# Tuning a nanobody against ribosomal protein bS16

The target was bS16, a protein of the bacterial small ribosomal subunit. The site was a mostly helical surface, running from the target's Thr53 to Asp82 in the sequence below, with acidic residues at either end and methionines and basic residues between.

Target: MSVKLRLTRMGNKKRSFFRIVATNTASRRDGRPLEFLGYYNPQVSPADIKIDTDKVQKWMDLGAEMSDTVRSLMKQYAKKADA

Starting nanobody: QVQLVESGGGLVQAGGSLRLSCAASGRTSRLYIMGWFRQAPGKEREIVGAISLRSGRTYYADSVRGRVTISRDYAQNTVYLQMNSLKPEDTAVYYCAATNNVAALFDGRPADFFYWGQGTQVTVSS

Here is the predicted structure of the unmutated complex.
Amino acid sequence: MSVKLRLTRMGNKKRSFFRIVATNTASRRDGRPLEFLGYYNPQVSPADIKIDTDKVQKWMDLGAEMSDTVRSLMKQYAKKADA
Amino acid sequence: QVQLVESGGGLVQAGGSLRLSCAASGRTSRLYIMGWFRQAPGKEREIVGAISLRSGRTYYADSVRGRVTISRDYAQNTVYLQMNSLKPEDTAVYYCAATNNVAALFDGRPADFFYWGQGTQVTVSS
Repeated sequence: MSVKLRLTRMGNKKRSFFRIVATNTASRRDGRPLEFLGYYNPQVSPADIKIDTDKVQKWMDLGAEMSDTVRSLMKQYAKKADA
Repeated sequence: QVQLVESGGGLVQAGGSLRLSCAASGRTSRLYIMGWFRQAPGKEREIVGAISLRSGRTYYADSVRGRVTISRDYAQNTVYLQMNSLKPEDTAVYYCAATNNVAALFDGRPADFFYWGQGTQVTVSS
């Protein structure tokens, strides 16, 4: 089973809100995610990012791939949580 | 908020072994990754290896693979770097580093680590 950590857009094109999810890459396009990992709301300043780091670690330990966008959000979230 | 203190550096003969320690204090409950970097004079700081504080998973740079081991003391927030079969090219200042960014285990880039120790010198004589 191949798993990827990626964003899914919620809301509409004018007011995007994103969930961060683990998905099975073999699943159909509208399949349910394996697990919700957090969210990204770019409509506020600074952007609102929340990530369950323990769940991300779990999937990475199982060999999941992380999209470039999720990798960027992990770095941003880690910096903000550190403050 | 997190302080890292390295110890165990020094002078050692080629072929010898050395164990470095890094003690973490402060707000350590948010740390996910600790690692070791080194910097020889005139060179860029490079990763030696890293460990996940949650799972114990380790990563080692190719240049040291098979010669180093990273371990942790669960009770004392201390991470160790055991170096064996040391070579003169291992001479460098060694730095302990830490981060709450779990992706850092796989990328090994200094920019992903937010906390750094002051460094300890390791000198390997021929």

Residues are numbered sequentially along each chain, not by an antibody scheme. All structures and binding changes here were computed, not measured. Each mutant was compared with the template, meaning the best design up to that point.

## CDR3 and its neighbouring loops

The first mutant was Ala103→Tyr, at a CDR3 alanine that only grazed the target's Met66 and Arg71. It was flagged as probably looser than the template. No reliable binding mode emerged, perhaps because the space could not hold a large ring.

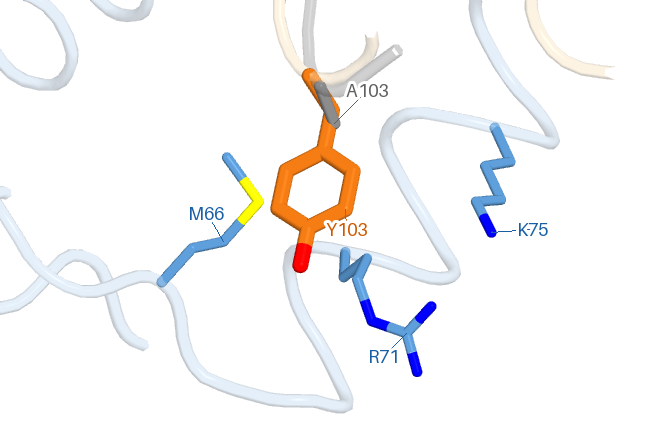
Ala103→Tyr near the target's Met66, Arg71 and Lys75, with the old side chain gray, the new one orange and target residues blue. Each close-up shows one of several predicted models, with close polar atoms joined by dashes; only those that persist from model to model count as bonds in the text.

Tyr115→His altered a CDR3 residue that lay against the target's Asp82 and hydrogen-bonded to it. The predicted advantage went to the mutant by a wide margin, and it became the template. Histidine made the same contacts, so these did not explain the gain, though a smaller polar ring may suit the carboxylate better.

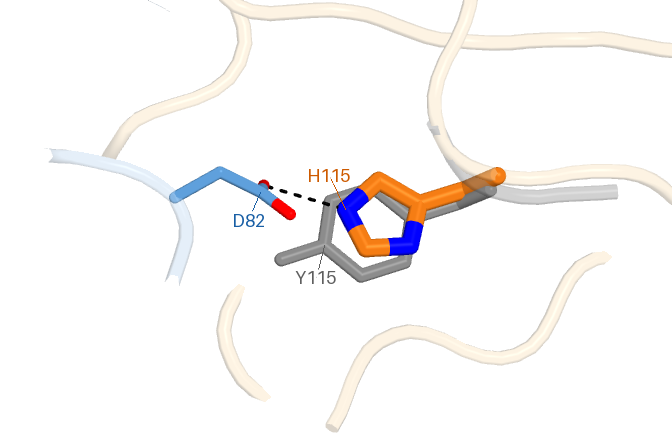
Tyr115→His beside the target's Asp82.

Arg30→Asn + Asn101→Lys + Asp107→Ile replaced a hydrogen bond to the backbone of the target's Ala81, packing on its Ala78 and a salt bridge with its Arg71, respectively. Together they likely made the nanobody a much looser binder. The model could not place it with confidence. Isoleucine cannot form a salt bridge, but no one substitution could be singled out.

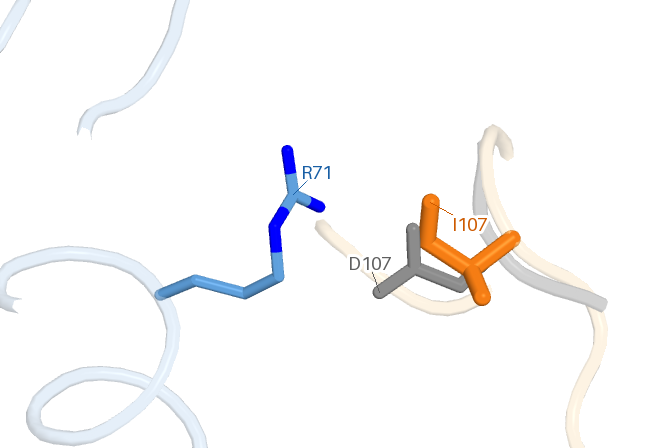
Asp107→Ile near the target's Arg71, with the mutant overlaid on the template's pose.

Phe114→Ser removed a CDR3 ring that rested on the target's Ala78, Lys79 and Asp82. The substitution severely compromised predicted affinity. The pose became uncertain, presumably because a small polar side chain could not cover that stretch of helix.

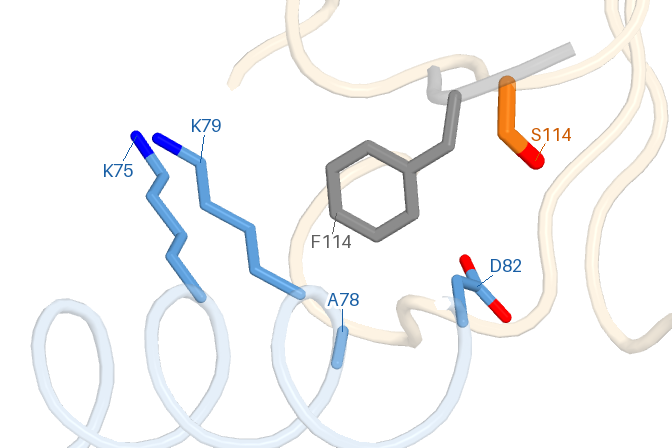
Phe114→Ser facing the target's Lys75, Ala78, Lys79 and Asp82.

Next came Ser55→Asn + Asn100→Gly + Val102→Asp. The serine hydrogen-bonded to the target's Asp61, the asparagine packed on its Ala78 and bonded to that backbone, and the valine sat against its Thr53, Val56 and Gln57. This mutant was expected to bind far more loosely, and it had no dependable pose. Burying a charge in the valine's place was one plausible cost, although the substitutions were not separated.

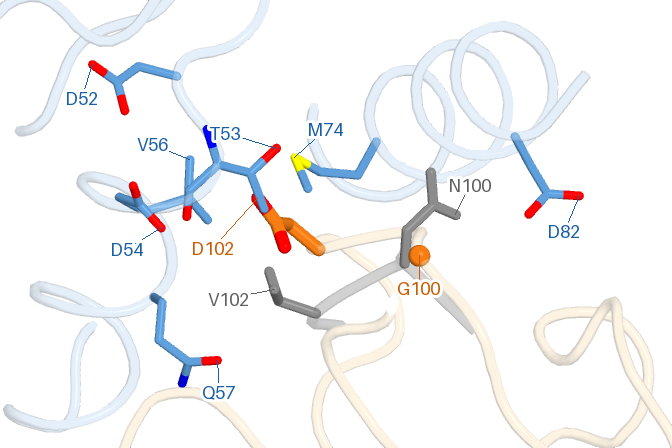
Val102→Asp and Asn100→Gly overlaid on the template's pose, with target residues including Thr53, Val56, Gln57 and Met74.

Asp112→Glu lengthened an acidic CDR3 side chain that just brushed the target's Lys75. The computed comparison favored the template. Glutamate packed on the lysine, but the nanobody's Asp107 lost its salt bridge with the target's Arg71, suggesting that the extra length disturbed the loop.

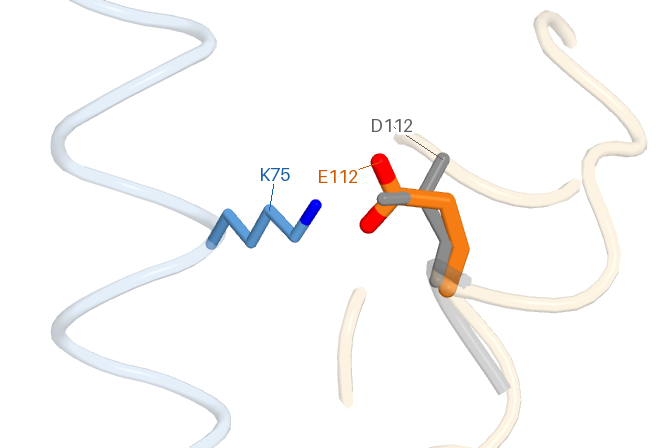
Asp112→Glu beside the target's Lys75.

Ile33→Phe + Arg57→Phe + Asn101→Asp touched every CDR. The isoleucine had no lasting target contact, the arginine bonded to the backbone of the target's Met60 and paired with its Asp61, and the asparagine packed on its Ala78. The combination likely weakened binding greatly. No convincing complex formed in the model, and the loss of the arginine's charge was only one possible cause.

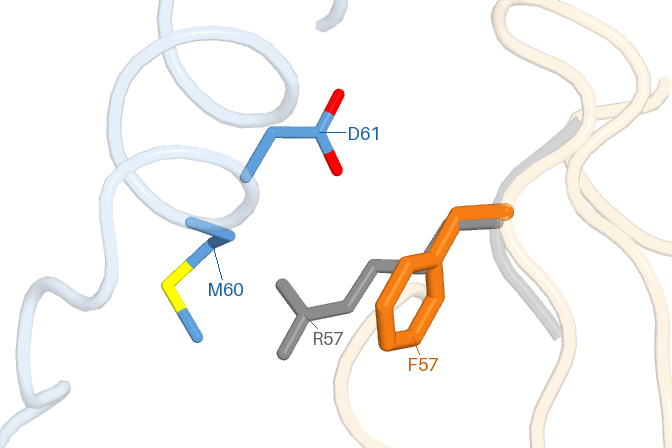
Arg57→Phe near the target's Met60 and Asp61, overlaid on the template's pose.

Phe114→Ile revisited the ring lying on the target's Ala78, Lys79 and Asp82. Predicted affinity fell sharply, and again the pose was unreliable. Since neither serine nor isoleucine could stand in, the position seemed to need a broad, flat side chain beyond simple hydrophobicity.

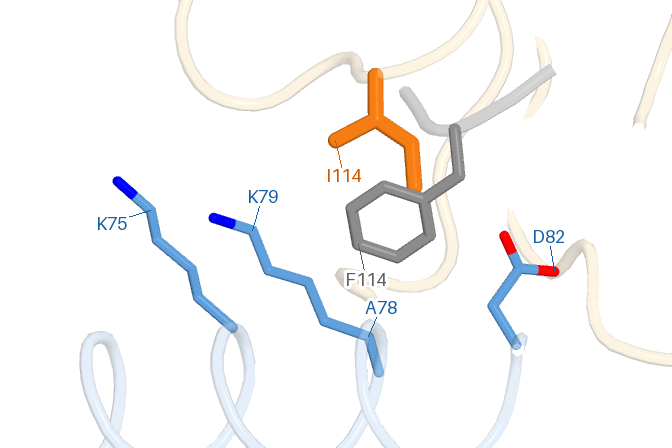
Phe114→Ile facing the target's Lys75, Ala78, Lys79 and Asp82.

## The surface around the target's Met60 and Asp61

Phe106→Val shrank a CDR3 residue that packed on the target's Met60. It was flagged as probably tighter and became the template. Valine hardly reached the methionine. Elsewhere, the nanobody's Tyr32 gained packing on the target's Asp54, while its Val102 lost contact with the target's Thr53. Removing bulk may have let the loops settle more comfortably.

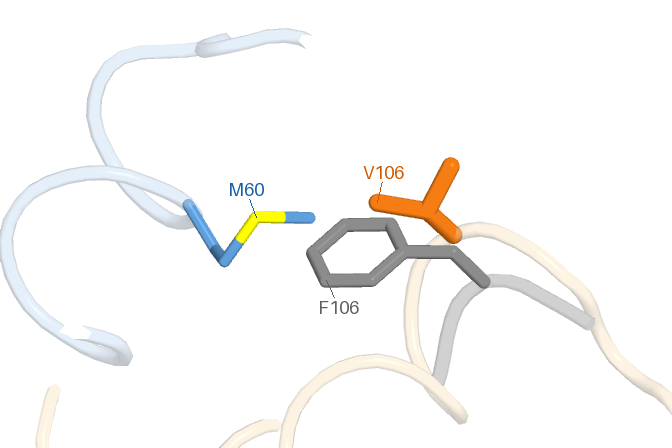
Phe106→Val beside the target's Met60.

Tyr32→Lys + Arg57→Ile + Asn101→Trp followed. The CDR1 tyrosine covered the target's Thr53, Asp54 and Gln57 and hydrogen-bonded to Asp54. The arginine bonded to the backbone of the target's Met60 and Asp61, and the asparagine lay on its Ala78. The template held a large predicted advantage.

Tryptophan spread over the target's Met66, Arg71, Met74 and Lys75, but lysine engaged only its Gln57, and isoleucine merely packed on its Asp61. The nanobody's Val102 also traded the target's Val56 for Met60. The new contacts apparently did not repay the lost ones.

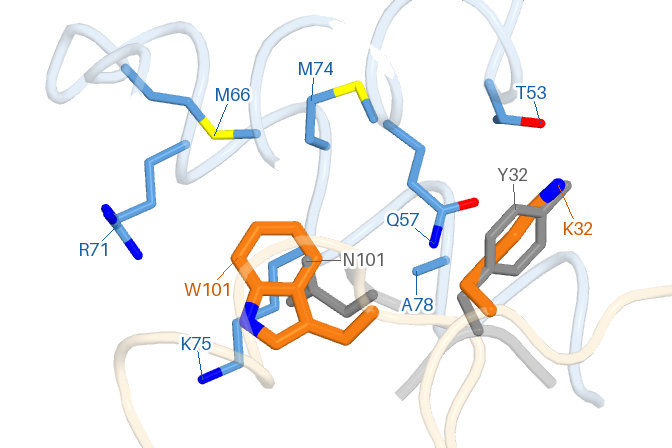
Asn101→Trp and Tyr32→Lys, with target residues including Thr53, Gln57, Met66, Arg71, Met74 and Lys75.

## The target's Lys75–Asp82 stretch and the opposite flank

His115→Tyr restored the original residue where histidine packed on and hydrogen-bonded to the target's Asp82. It likely made the nanobody a far looser binder. Tyrosine kept those contacts, and the nanobody's Val102 even regained the target's Thr53. The preference for histidine thus held in a second background, still unexplained by the contacts.

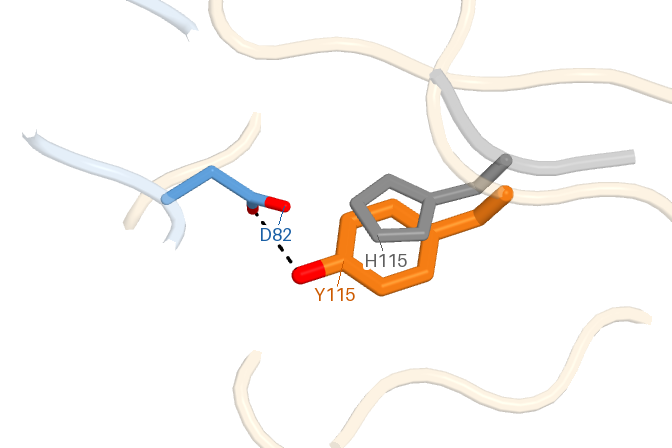
His115→Tyr beside the target's Asp82.

In Arg57→Lys + Arg109→Lys + Ala111→Ser, the first arginine bonded to the backbone of the target's Met60 and Asp61. The second only skimmed the target's Arg71, as the alanine did its Lys75. The set boosted predicted affinity and was carried forward as the template.

Lys57 kept its packing and backbone bond to the target's Asp61, Lys109 made no persistent contact, and Ser111 hydrogen-bonded to the target's Lys75. The nanobody's Asn101, Val102 and Ala103 gained packing on the target's Lys75, Thr53 and Met74, respectively. CDR3 seemed better seated, though the credit belonged to the set as a whole.

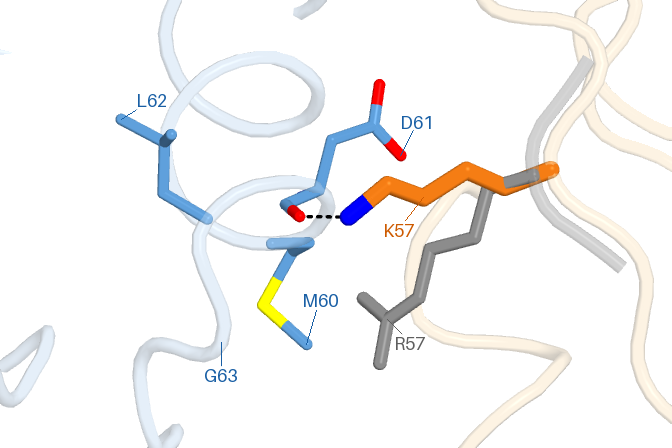
Arg57→Lys near the target's Met60, Asp61, Leu62 and Gly63.

Tyr32→Pro + Arg54→Ile + Asp112→Asn replaced the tyrosine on the target's Thr53, Asp54 and Gln57, along with residues that formed salt bridges to its Asp54 and Lys75. The mutant was flagged as probably much looser. It could not be positioned reliably, plausibly because polar anchors on both flanks disappeared at once.

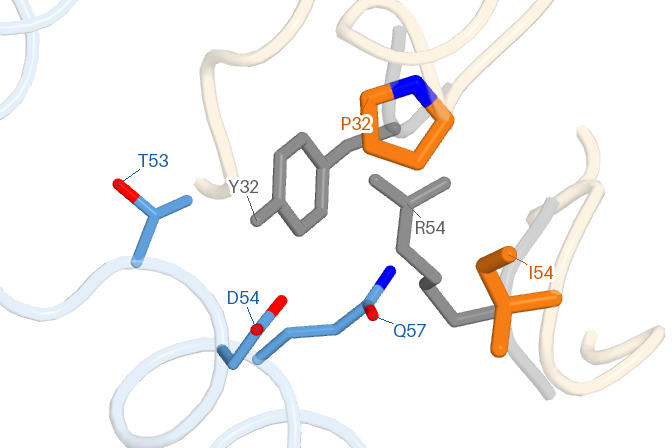
Tyr32→Pro and Arg54→Ile overlaid on the template's pose, near the target's Thr53, Asp54 and Gln57.

Tyr32→His changed only that tyrosine, with its packing and its hydrogen bond to the target's Asp54. The predicted advantage lay with the template. Histidine scarcely reached the target's Thr53, and the nanobody's Asn101 and Val102 lost some packing. The shorter ring probably could not span this patch.

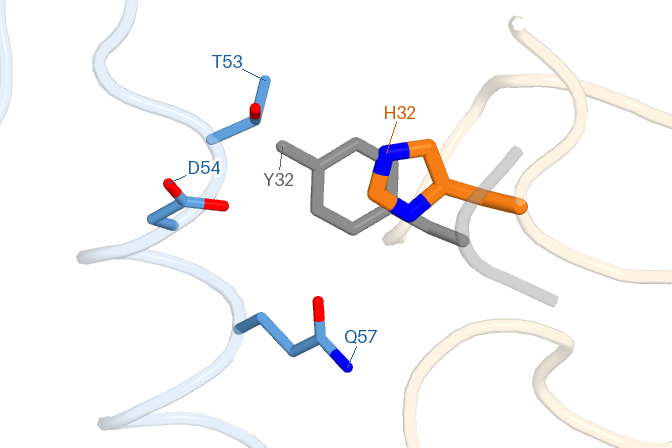
Tyr32→His facing the target's Thr53, Asp54 and Gln57.

His115→Lys put a positive charge in place of the ring bonded to the target's Asp82. This likely loosened binding greatly, and no trustworthy pose remained. An opposite charge was apparently not enough. With tyrosine also disfavored, the compact shape of histidine may have mattered.

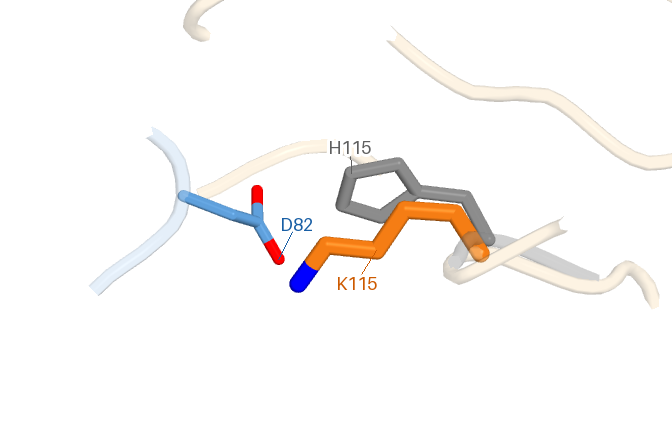
His115→Lys beside the target's Asp82.

## CDR3 against the target's Arg71–Ala78 stretch

Asn101→Leu exchanged the amide lying on the target's Lys75 and Ala78 for a hydrophobic group of similar size. It compromised predicted affinity. Leucine kept those contacts and reached the target's Met74, but the nanobody's Val102 and Ala103 both lost that methionine. Leucine may simply have displaced its neighbours.

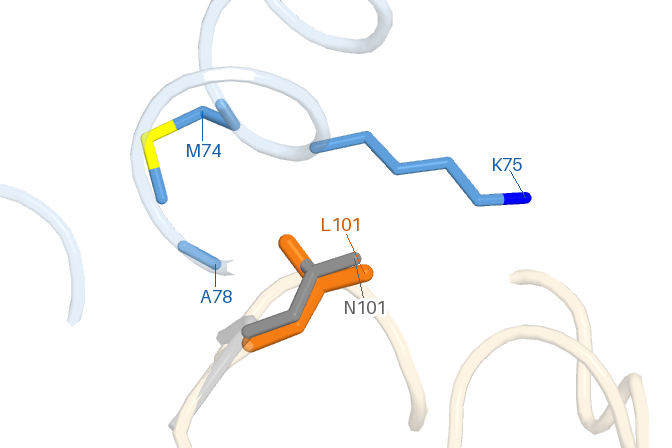
Asn101→Leu near the target's Met74, Lys75 and Ala78.

Asn101→Asp added a negative charge at the same spot on the target's Lys75 and Ala78. The mutant was flagged as probably far looser. Both the new aspartate and the nanobody's Asp112 formed salt bridges with the target's Arg71. However, Ala103, Val106 and Ser111 lost their contacts with the target's Met74, Arg71 and Lys75, respectively. The charge seemed to pull the loop out of its better arrangement.

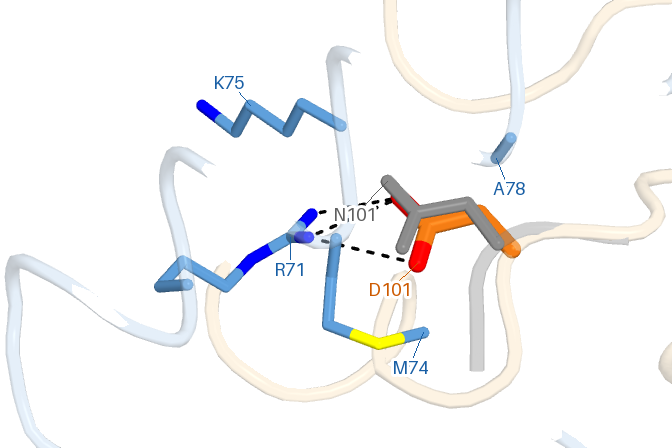
Asn101→Asp near the target's Arg71, Met74, Lys75 and Ala78.

## The resulting nanobody

The best design carried Arg57→Lys + Phe106→Val + Arg109→Lys + Ala111→Ser + Tyr115→His. It was predicted to bind far better than the starting nanobody, with a confidently modelled interface.

Final nanobody: QVQLVESGGGLVQAGGSLRLSCAASGRTSRLYIMGWFRQAPGKEREIVGAISLRSGKTYYADSVRGRVTISRDYAQNTVYLQMNSLKPEDTAVYYCAATNNVAALVDGKPSDFFHWGQGTQVTVSS

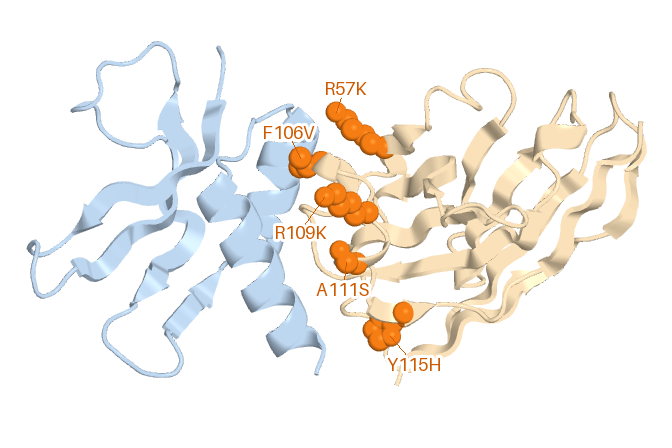
The final complex, with the target pale blue, the nanobody pale orange and side chains that differ from the start shown as orange spheres.

## What bS16 wants from a binder

The predictions favored rings at particular nanobody positions: Phe114 across the target's Ala78, Lys79 and Asp82, His115 against its Asp82, and Tyr32 over its Thr53, Asp54 and Gln57. Between these, they favored modest side chains, with neutral Asn101, small Ala103 and valine over phenylalanine at 106. The nanobody's Val102 supplied central hydrophobic packing, though it was never changed alone.

The favored design also matched the target's polar groups. Its Arg54, Ser55 and Lys57 met the target's Asp54 and Asp61, while its Asp107, Ser111 and Asp112 met the target's Arg71 and Lys75. Its Arg30 and Asn100 bonded to the target's backbone. Most of these roles rested on modelled contacts and combined substitutions, so they were less certain.

The predictions argued against replacing the favored rings, adding a bulky ring at 103, lengthening Asp112, or putting leucine or aspartate at 101. A new contact or salt bridge was a poor bargain when it cost neighbouring residues their hold on the target.